Designing a minibinder against the ribonuclease P protein component

The target is the ribonuclease P protein component from an Actinomycetota bacterium.

Target sequence: MDVKILVFKGKQEIKFETLKKSSDFIKLNKEGKFIECGNFKLIILKSNQDIGRLRLGYIISKKIGKAVARNRIKRLIKEVFRNLEKENTVSYDILFIAKKSICNLSYPDLKNQITKSVQPILH

Starting binder sequence: QEDYDLDEILDIAEDLLDEFMEQTGGDIEKTRKMIEPVMNSDSEFMAQAGIIAMFFFEDIEEQ

The predicted pose of the binder on its target:
């Protein structure tokens, strides 16, 4: 029996929103931390003053696929970020910039890559 | 100046990159040189479109 599967930190409920406005994109570009992740890029801006909120924006080229495929990718990304362990007193704005190679990733691989890239910053 | 939806800027960025790639016949260095001035546009909308076009272009370069 593997006891390690029972070690679980509680997740705090946080407000999750879509980042859609150009002013938020400008602020992310100027002030955010840029992270190269191989199959995607991230820009993350963190604020310690706010009640826990995660806003997630997507930059996904139409050349990656048809709308159904792009919407599936967005849903997978959203689910990964929704389930990350986060401080409930910190707000995050995150811009996800997909590369075409993201289509080659399984969901477990995408989840692992996002988690590894983002977890050190969420604290 | 207005606060635009990111989706509107993405559409323009895609069109800009497609047009530049067509004009240059797919030449990587020429296309980059066409995107860079857009990133520095006095128009905030166009500057953002240029930045996004550069993100899409960088993916093309890596393929």
């Amino acid at each position: 029996m593997d006891v390690k599967i029972l070690v679980f930190k509680g997740k705090q409920e946080i407000k999750f929103e879509t980042l859609k406005k150009s002013s938020d994109f400008i602020k992310l570009n100027k002030e955010g931390k840029f992270i190269e992740c191989g199959n995607f890029k991230l820009i993350i801006l963190k604020s310690n003053q706010d009640i826990g909120r995660l806003r997630l924006g997507y930059i996904i080229s139409k050349k990656i696929g048809k709308a159904v495929a792009r919407n599936r990718i967005k849903r997978l990304i959203k689910e990964v970020f929704r389930n990350l362990e986060k401080e409930n007193t910190v707000s995050y704005d995150i811009l996800f910039i997909a590369k075409k190679s993201i289509c080659n990733l399984s969901y477990p691989d995408l989840k692992n890559q996002i988690t590894k890239s983002v977890q050190p910053i969420l604290h | 100046q207005e606060d635009y939806d990111l989706d509107e800027i993405l559409d323009i960025a895609e069109d800009l990159l497609d047009e530049f790639m067509e004009q240059t016949g797919g030449d990587i260095e020429k296309t980059r040189k066409m995107i860079e001035p857009v990133m520095n546009s006095d128009s905030e909308f166009m500057a953002q479109a240029g930045i996004i076009a550069m993100f899409f272009f960088e993916d093309i370069e890596e393929q």

All structures and outcomes described here come from computation, not from experiment.

Round 1. D3Y+F56Y comes out far behind the starting design in the prediction. In that design, binder D3 hydrogen-bonds to target S22 and S23, while F56 in binder helix 3 rests against target I59, I60 and S61. The variant cannot be placed reliably on the target, so its contacts offer no explanation. The start remains the incumbent.

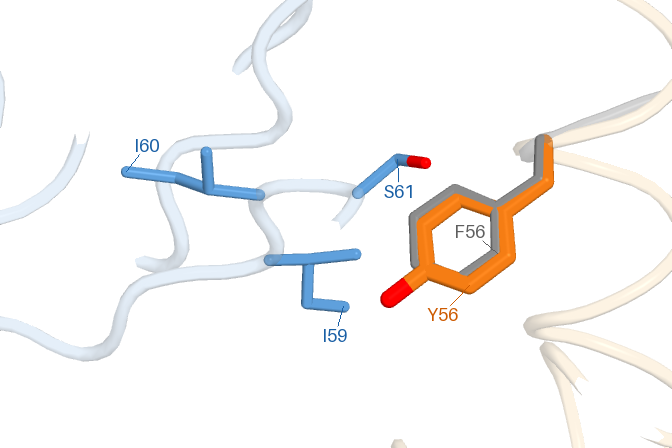
F56Y, overlaid on the earlier pose, with the old side chain gray, the new one orange and target I59, I60 and S61 blue. Only one of the repeated predictions is pictured each time, with dashes for its possible hydrogen bonds; some don't hold up in repeat predictions, and the text doesn't count them.

Round 2. L6Y+E14N+D59G is predicted to impair binding severely and is dropped. In the incumbent, loop residue L6 lies against target K20 and F25, E14 forms a salt bridge with target K63, and D59 hydrogen-bonds to the backbone of target K100. No dependable binding mode emerges, though removing two acids facing a lysine-rich surface may be costly.

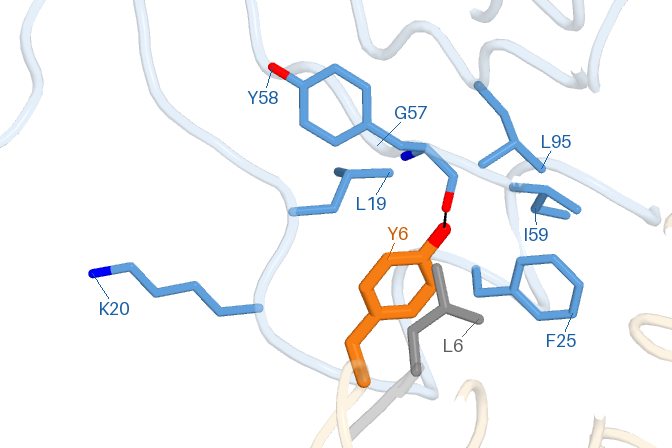
L6Y near target K20, F25, I59 and L95.

Round 3. L6P+L10W draws level in the prediction, so the incumbent stays. Proline, which has no amide hydrogen, loses the backbone hydrogen bond to target K20, but binder Y4 forms one instead. In helix 1, tryptophan extends position 10's reach from target I59 to Y58, I60 and K74. Gains and losses may cancel.

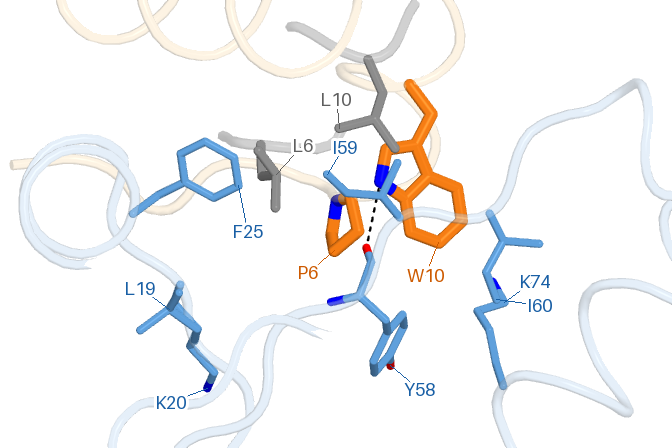
L6P+L10W with target K20, F25, Y58, I59 and K74.

Round 4. D3H+Y4I+I51L is computed to be unfavorable and is set aside. Histidine loses the aspartate's hydrogen bonds to target S22 and S23. Binder position 4 holds target S22 through its backbone, which isoleucine does too, and L51 gains contact with target N29. The missing aspartate is therefore the likeliest cause.

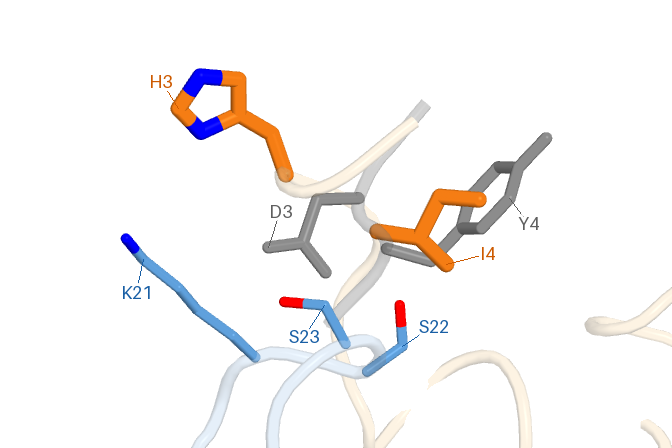
D3H+Y4I beside target K21, S22 and S23.

Round 5. L10Q+F55W comes out ahead in the prediction and becomes the incumbent. Glutamine keeps contact with target I59 and adds hydrogen bonds to the backbone of target Y58 and I60. In helix 3, tryptophan retains target F25, F34, I59 and I97 and also reaches N29, I43 and L95. Its larger ring plausibly fills this mostly hydrophobic patch better, although the two substitutions are not tested apart.

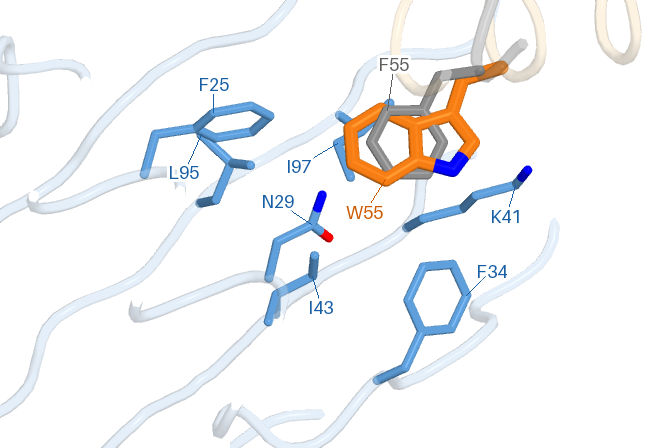
F55W among target F25, N29, F34, I43, L95 and I97.

Round 6. With D3I+L6A+E62W, predicted binding weakens, and the incumbent holds. Binder position 3 gives up its hydrogen bonds, and position 62 its salt bridge to target K99. Alanine still touches target K20 and F25 but falls short of I59, while binder I52 and W55 slip off target F25. Any of these losses could contribute.

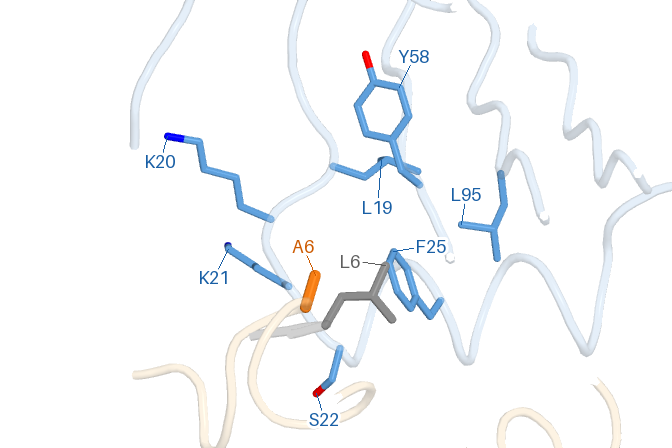
L6A near target K20, F25 and L95.

Round 7. I9M+I52W is computed to be strongly unfavorable and is discarded. Binder position 9 shifts from target S22 to F25, and W52 meets target F25 and I59 as isoleucine does. However, binder L6 and Q10 both lose target I59, suggesting that the bulky ring crowds its neighbors.

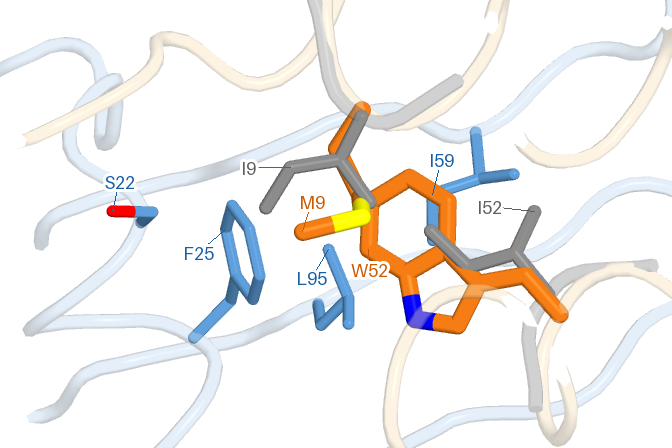
I9M+I52W with target S22, F25, I59 and L95.

Round 8. D5E+Q10M+E62D makes no appreciable difference in the prediction and is not adopted. Binder E5 preserves a salt bridge to target K21, M10 touches target I59 without glutamine's hydrogen bonds, and the shorter D62 no longer pairs with target K99. Those lost polar contacts appear dispensable here.

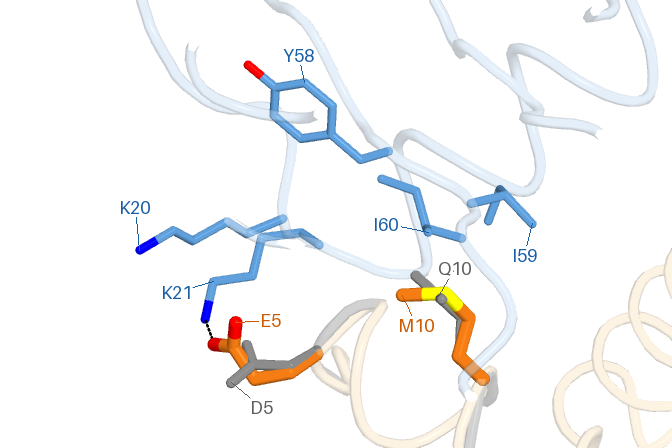
D5E+Q10M with target K21, Y58, I59 and I60.

Round 9. D5E+Q10I+Q48K falls behind the incumbent in the prediction. Binder positions 5 and 10 behave much as in the previous round, which casts suspicion on Q48K. The lysine trades a hydrogen bond with target N29 for bonds to S22, and binder E44 loses target I26 and K30. Added positive charge may suit this basic surface poorly.

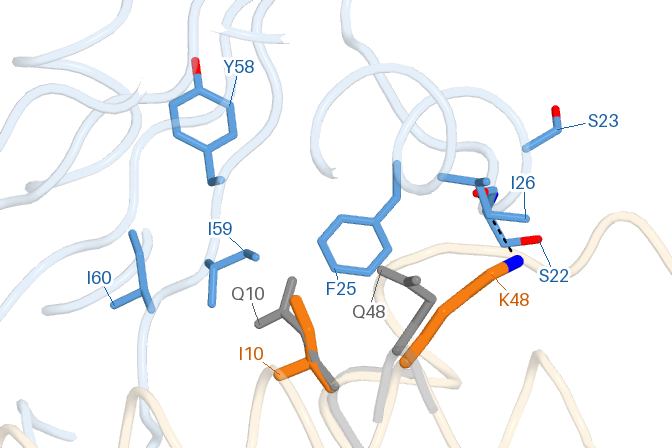
Q10I+Q48K with target S22, F25, I26 and I59.

Round 10. L6I+Q10L+E62I is predicted to impair binding greatly and is rejected. Binder I6 keeps its backbone bond to target K20 but misses I59, L10 cannot make glutamine's hydrogen bonds, and I62 loses target K99. Round 8 tolerates similar losses at positions 10 and 62, so isoleucine's different branching at position 6 may matter most.

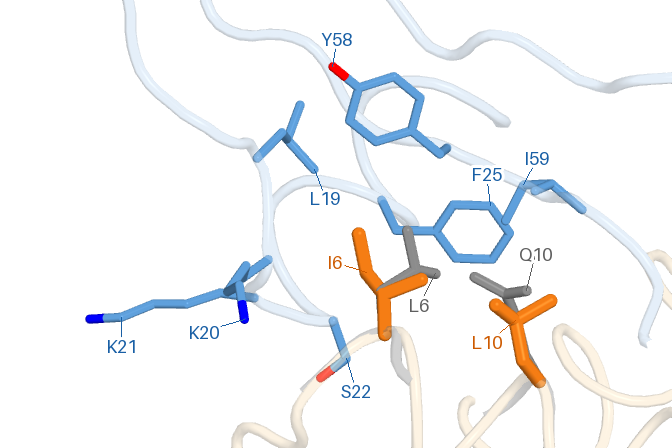
L6I+Q10L with target K20, F25, Y58 and I59.

Round 11. The prediction puts D3L+I60Q far behind the incumbent. Leucine resembles aspartate in shape but cannot hydrogen-bond to target S22 and S23. These serines begin a helix, where a carboxylate can cap exposed backbone amides, so a lost cap is a plausible cause. Binder position 60 also loosens its contact with target K63.

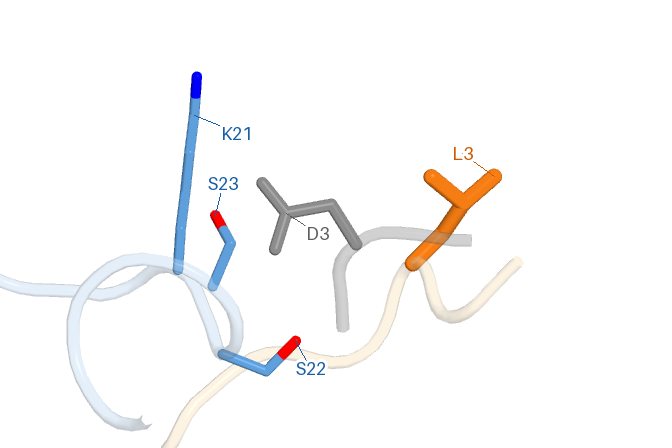
D3L beside target K21, S22 and S23.

Round 12. Y4P+W55H+E58D is computed to be unfavorable and is not kept. Histidine hydrogen-bonds to target K41 but retains only I97 from the target's hydrophobic patch. Proline removes the binder's backbone bonds to target S22, and D58 loses the salt bridge to target K41. Each substitution sacrifices something, so none can be singled out.

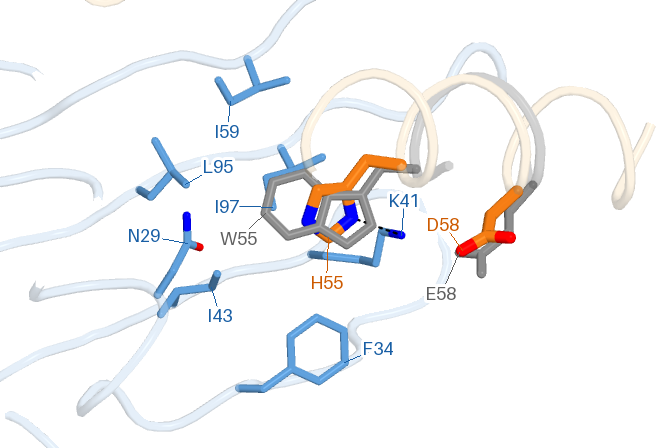
W55H+E58D with target F34, K41, I43 and I97.

Round 13. For L6W+E62W, predicted binding drops sharply, and the incumbent stands. Binder W6 keeps leucine's contacts and adds target L95 and a hydrogen bond to the backbone of Y58. At the other end, binder W62 and Q63 lose target K99 and K100, respectively. These contacts do not readily explain so large a drop.

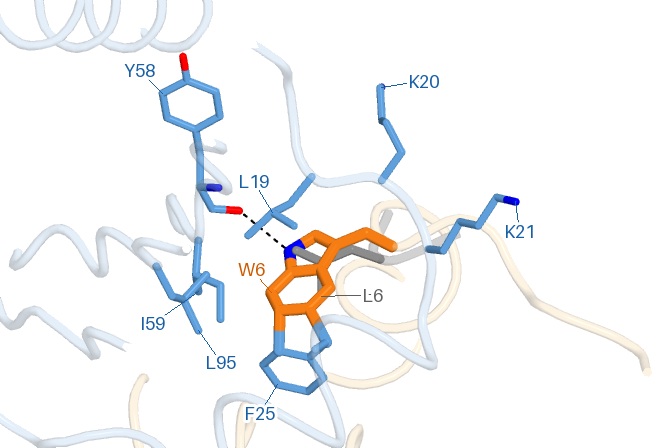
L6W among target K20, F25, Y58, I59 and L95.

Round 14. Q10D+I51K+I52Y comes out far behind in the prediction and is abandoned. The incumbent's Q10 and I52 both lean on target I59, while its I51 only grazes target N29. The variant's placement is too uncertain to interpret, but a charge and a larger, more polar ring may be unwelcome around target I59.

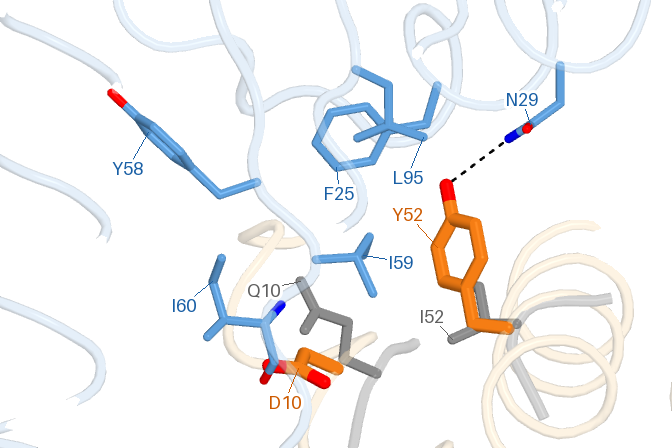
Q10D+I52Y with target F25, Y58, I59 and I60.

Round 15. F56L+E58D+E62I is computed to be highly unfavorable, leaving the incumbent in place. Leucine only brushes target I59 and S61, where phenylalanine covers both and the intervening I60. The salt bridges to target K41 and K99 disappear as well, so binder helix 3 probably suffers from losing several supports together.

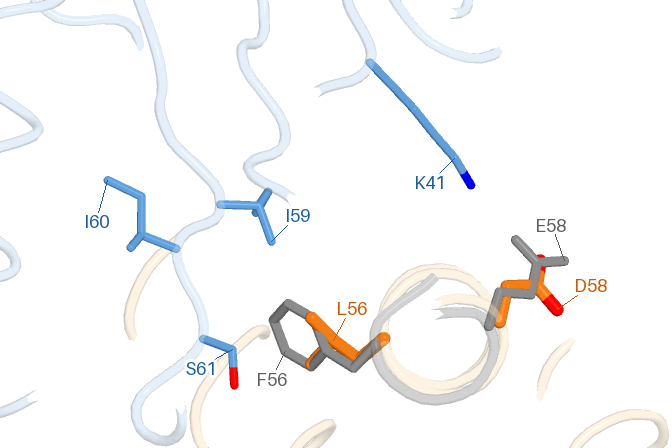
F56L+E58D with target K41, I59, I60 and S61.

Round 16. E2P+Q10I+E14D is predicted to improve binding and becomes the incumbent. Binder D14 keeps glutamate's contacts with target S61, K62 and K63 and adds a hydrogen bond from its own backbone to that last lysine. The shorter acid may draw helix 1 closer, and binder D15 replaces D11 in pairing with target K62. Binder I10 keeps target I59 but not glutamine's hydrogen bonds, and P2 makes no lasting contact. The individual contributions remain unresolved.

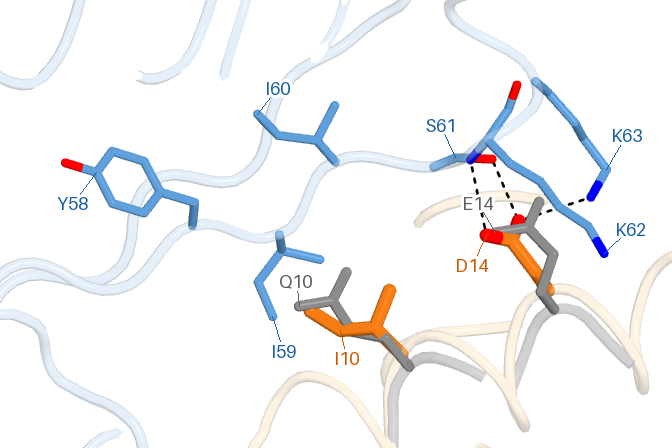
Q10I+E14D with target I59, S61, K62 and K63.

Round 17. Q48R+I51Y+I52E trails the incumbent by a wide margin in the prediction. The incumbent's Q48 rests on target F25 and I26, and its I52 on target F25 and I59. The variant has no trustworthy pose, but burying charged groups against these nonpolar side chains would be expected to carry a penalty.

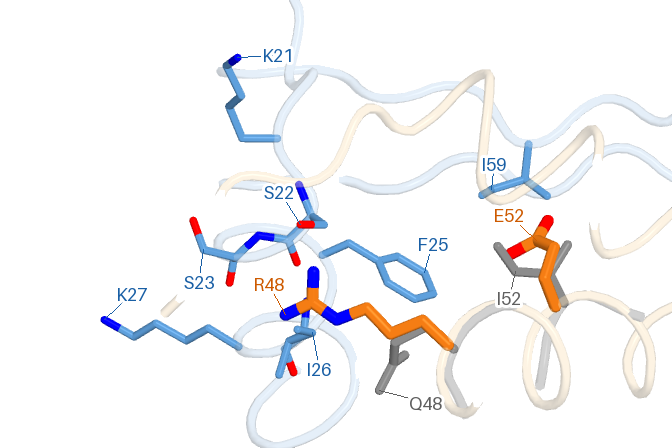
Q48R+I52E, overlaid on the earlier pose, with target S22, F25, I26 and I59.

Round 18. L6I+F56L is predicted to impair binding markedly and is dropped. Binder L56 holds only target S61, losing I59 and I60, which suggests that the broad aromatic ring matters. Binder I6 keeps leucine's contacts, yet it also features in the large setback of round 10 and cannot be cleared.

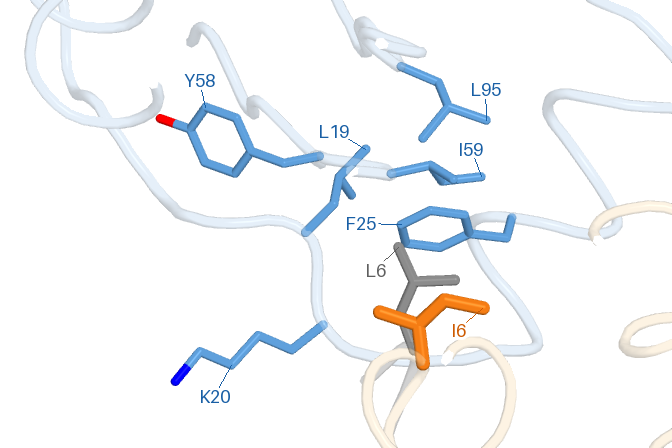
L6I near target K20, F25, I59 and L95.

Round 19. Q1P+P37A is computed to be roughly neutral, so the incumbent is retained. Neither the binder's first residue nor position 37 in helix 2 engages the target steadily, before or after. Target K62 switches back from binder D15 to D11, and binder W55 loses target L95, with little apparent net effect.

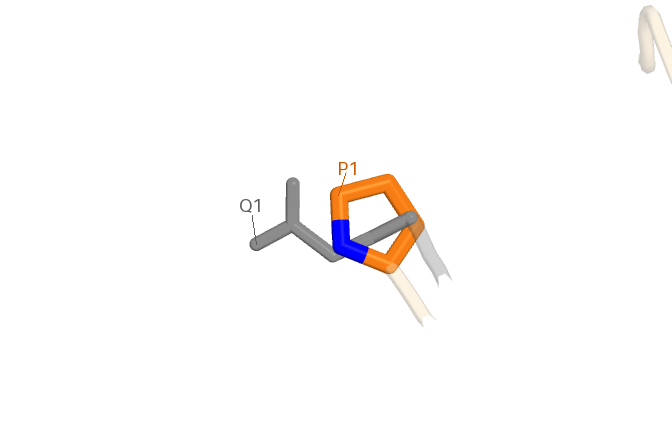
Q1P, with no target residue near enough to be drawn.

The best design overall is the one from round 16. It carries E2P+L10I+E14D+F55W relative to the start and comes out far ahead of it in the prediction.

Final binder sequence: QPDYDLDEIIDIADDLLDEFMEQTGGDIEKTRKMIEPVMNSDSEFMAQAGIIAMWFFEDIEEQ

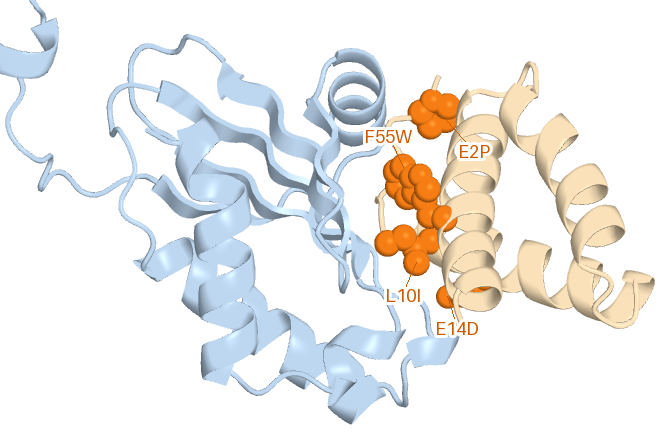
The final complex, with the target pale blue, the binder pale orange and the side chains that differ from the start as orange spheres.

The predictions favor a hydrophobic center surrounded by acidic side chains, although every round combines substitutions, so preferences at single positions are inferences. At the center, binder position 55 is best served by tryptophan, spanning target F25, F34, I43, I59, L95 and I97. Around it, the favored binder residues are phenylalanine at 56, isoleucine at 52 and leucine at 6. Binder position 10 is more permissive, accepting several uncharged side chains that touch target I59.

At the rim, the predictions favor binder D3 for hydrogen bonds to target S22 and S23, followed by a loop whose backbone can pair with the target's. Binder D14, D15 and D18 complement target K62 and K63, while binder E58 and D59 engage target K41 and K100. An acid at binder position 62 accompanies better outcomes than a hydrophobic residue, even without its salt bridge.

They disfavor designs that replace binder D3, shrink the aromatic residues at 55 or 56, put bulk or charge at 52, or add positive charge at 48. Extra contacts alone do not ensure better predicted binding.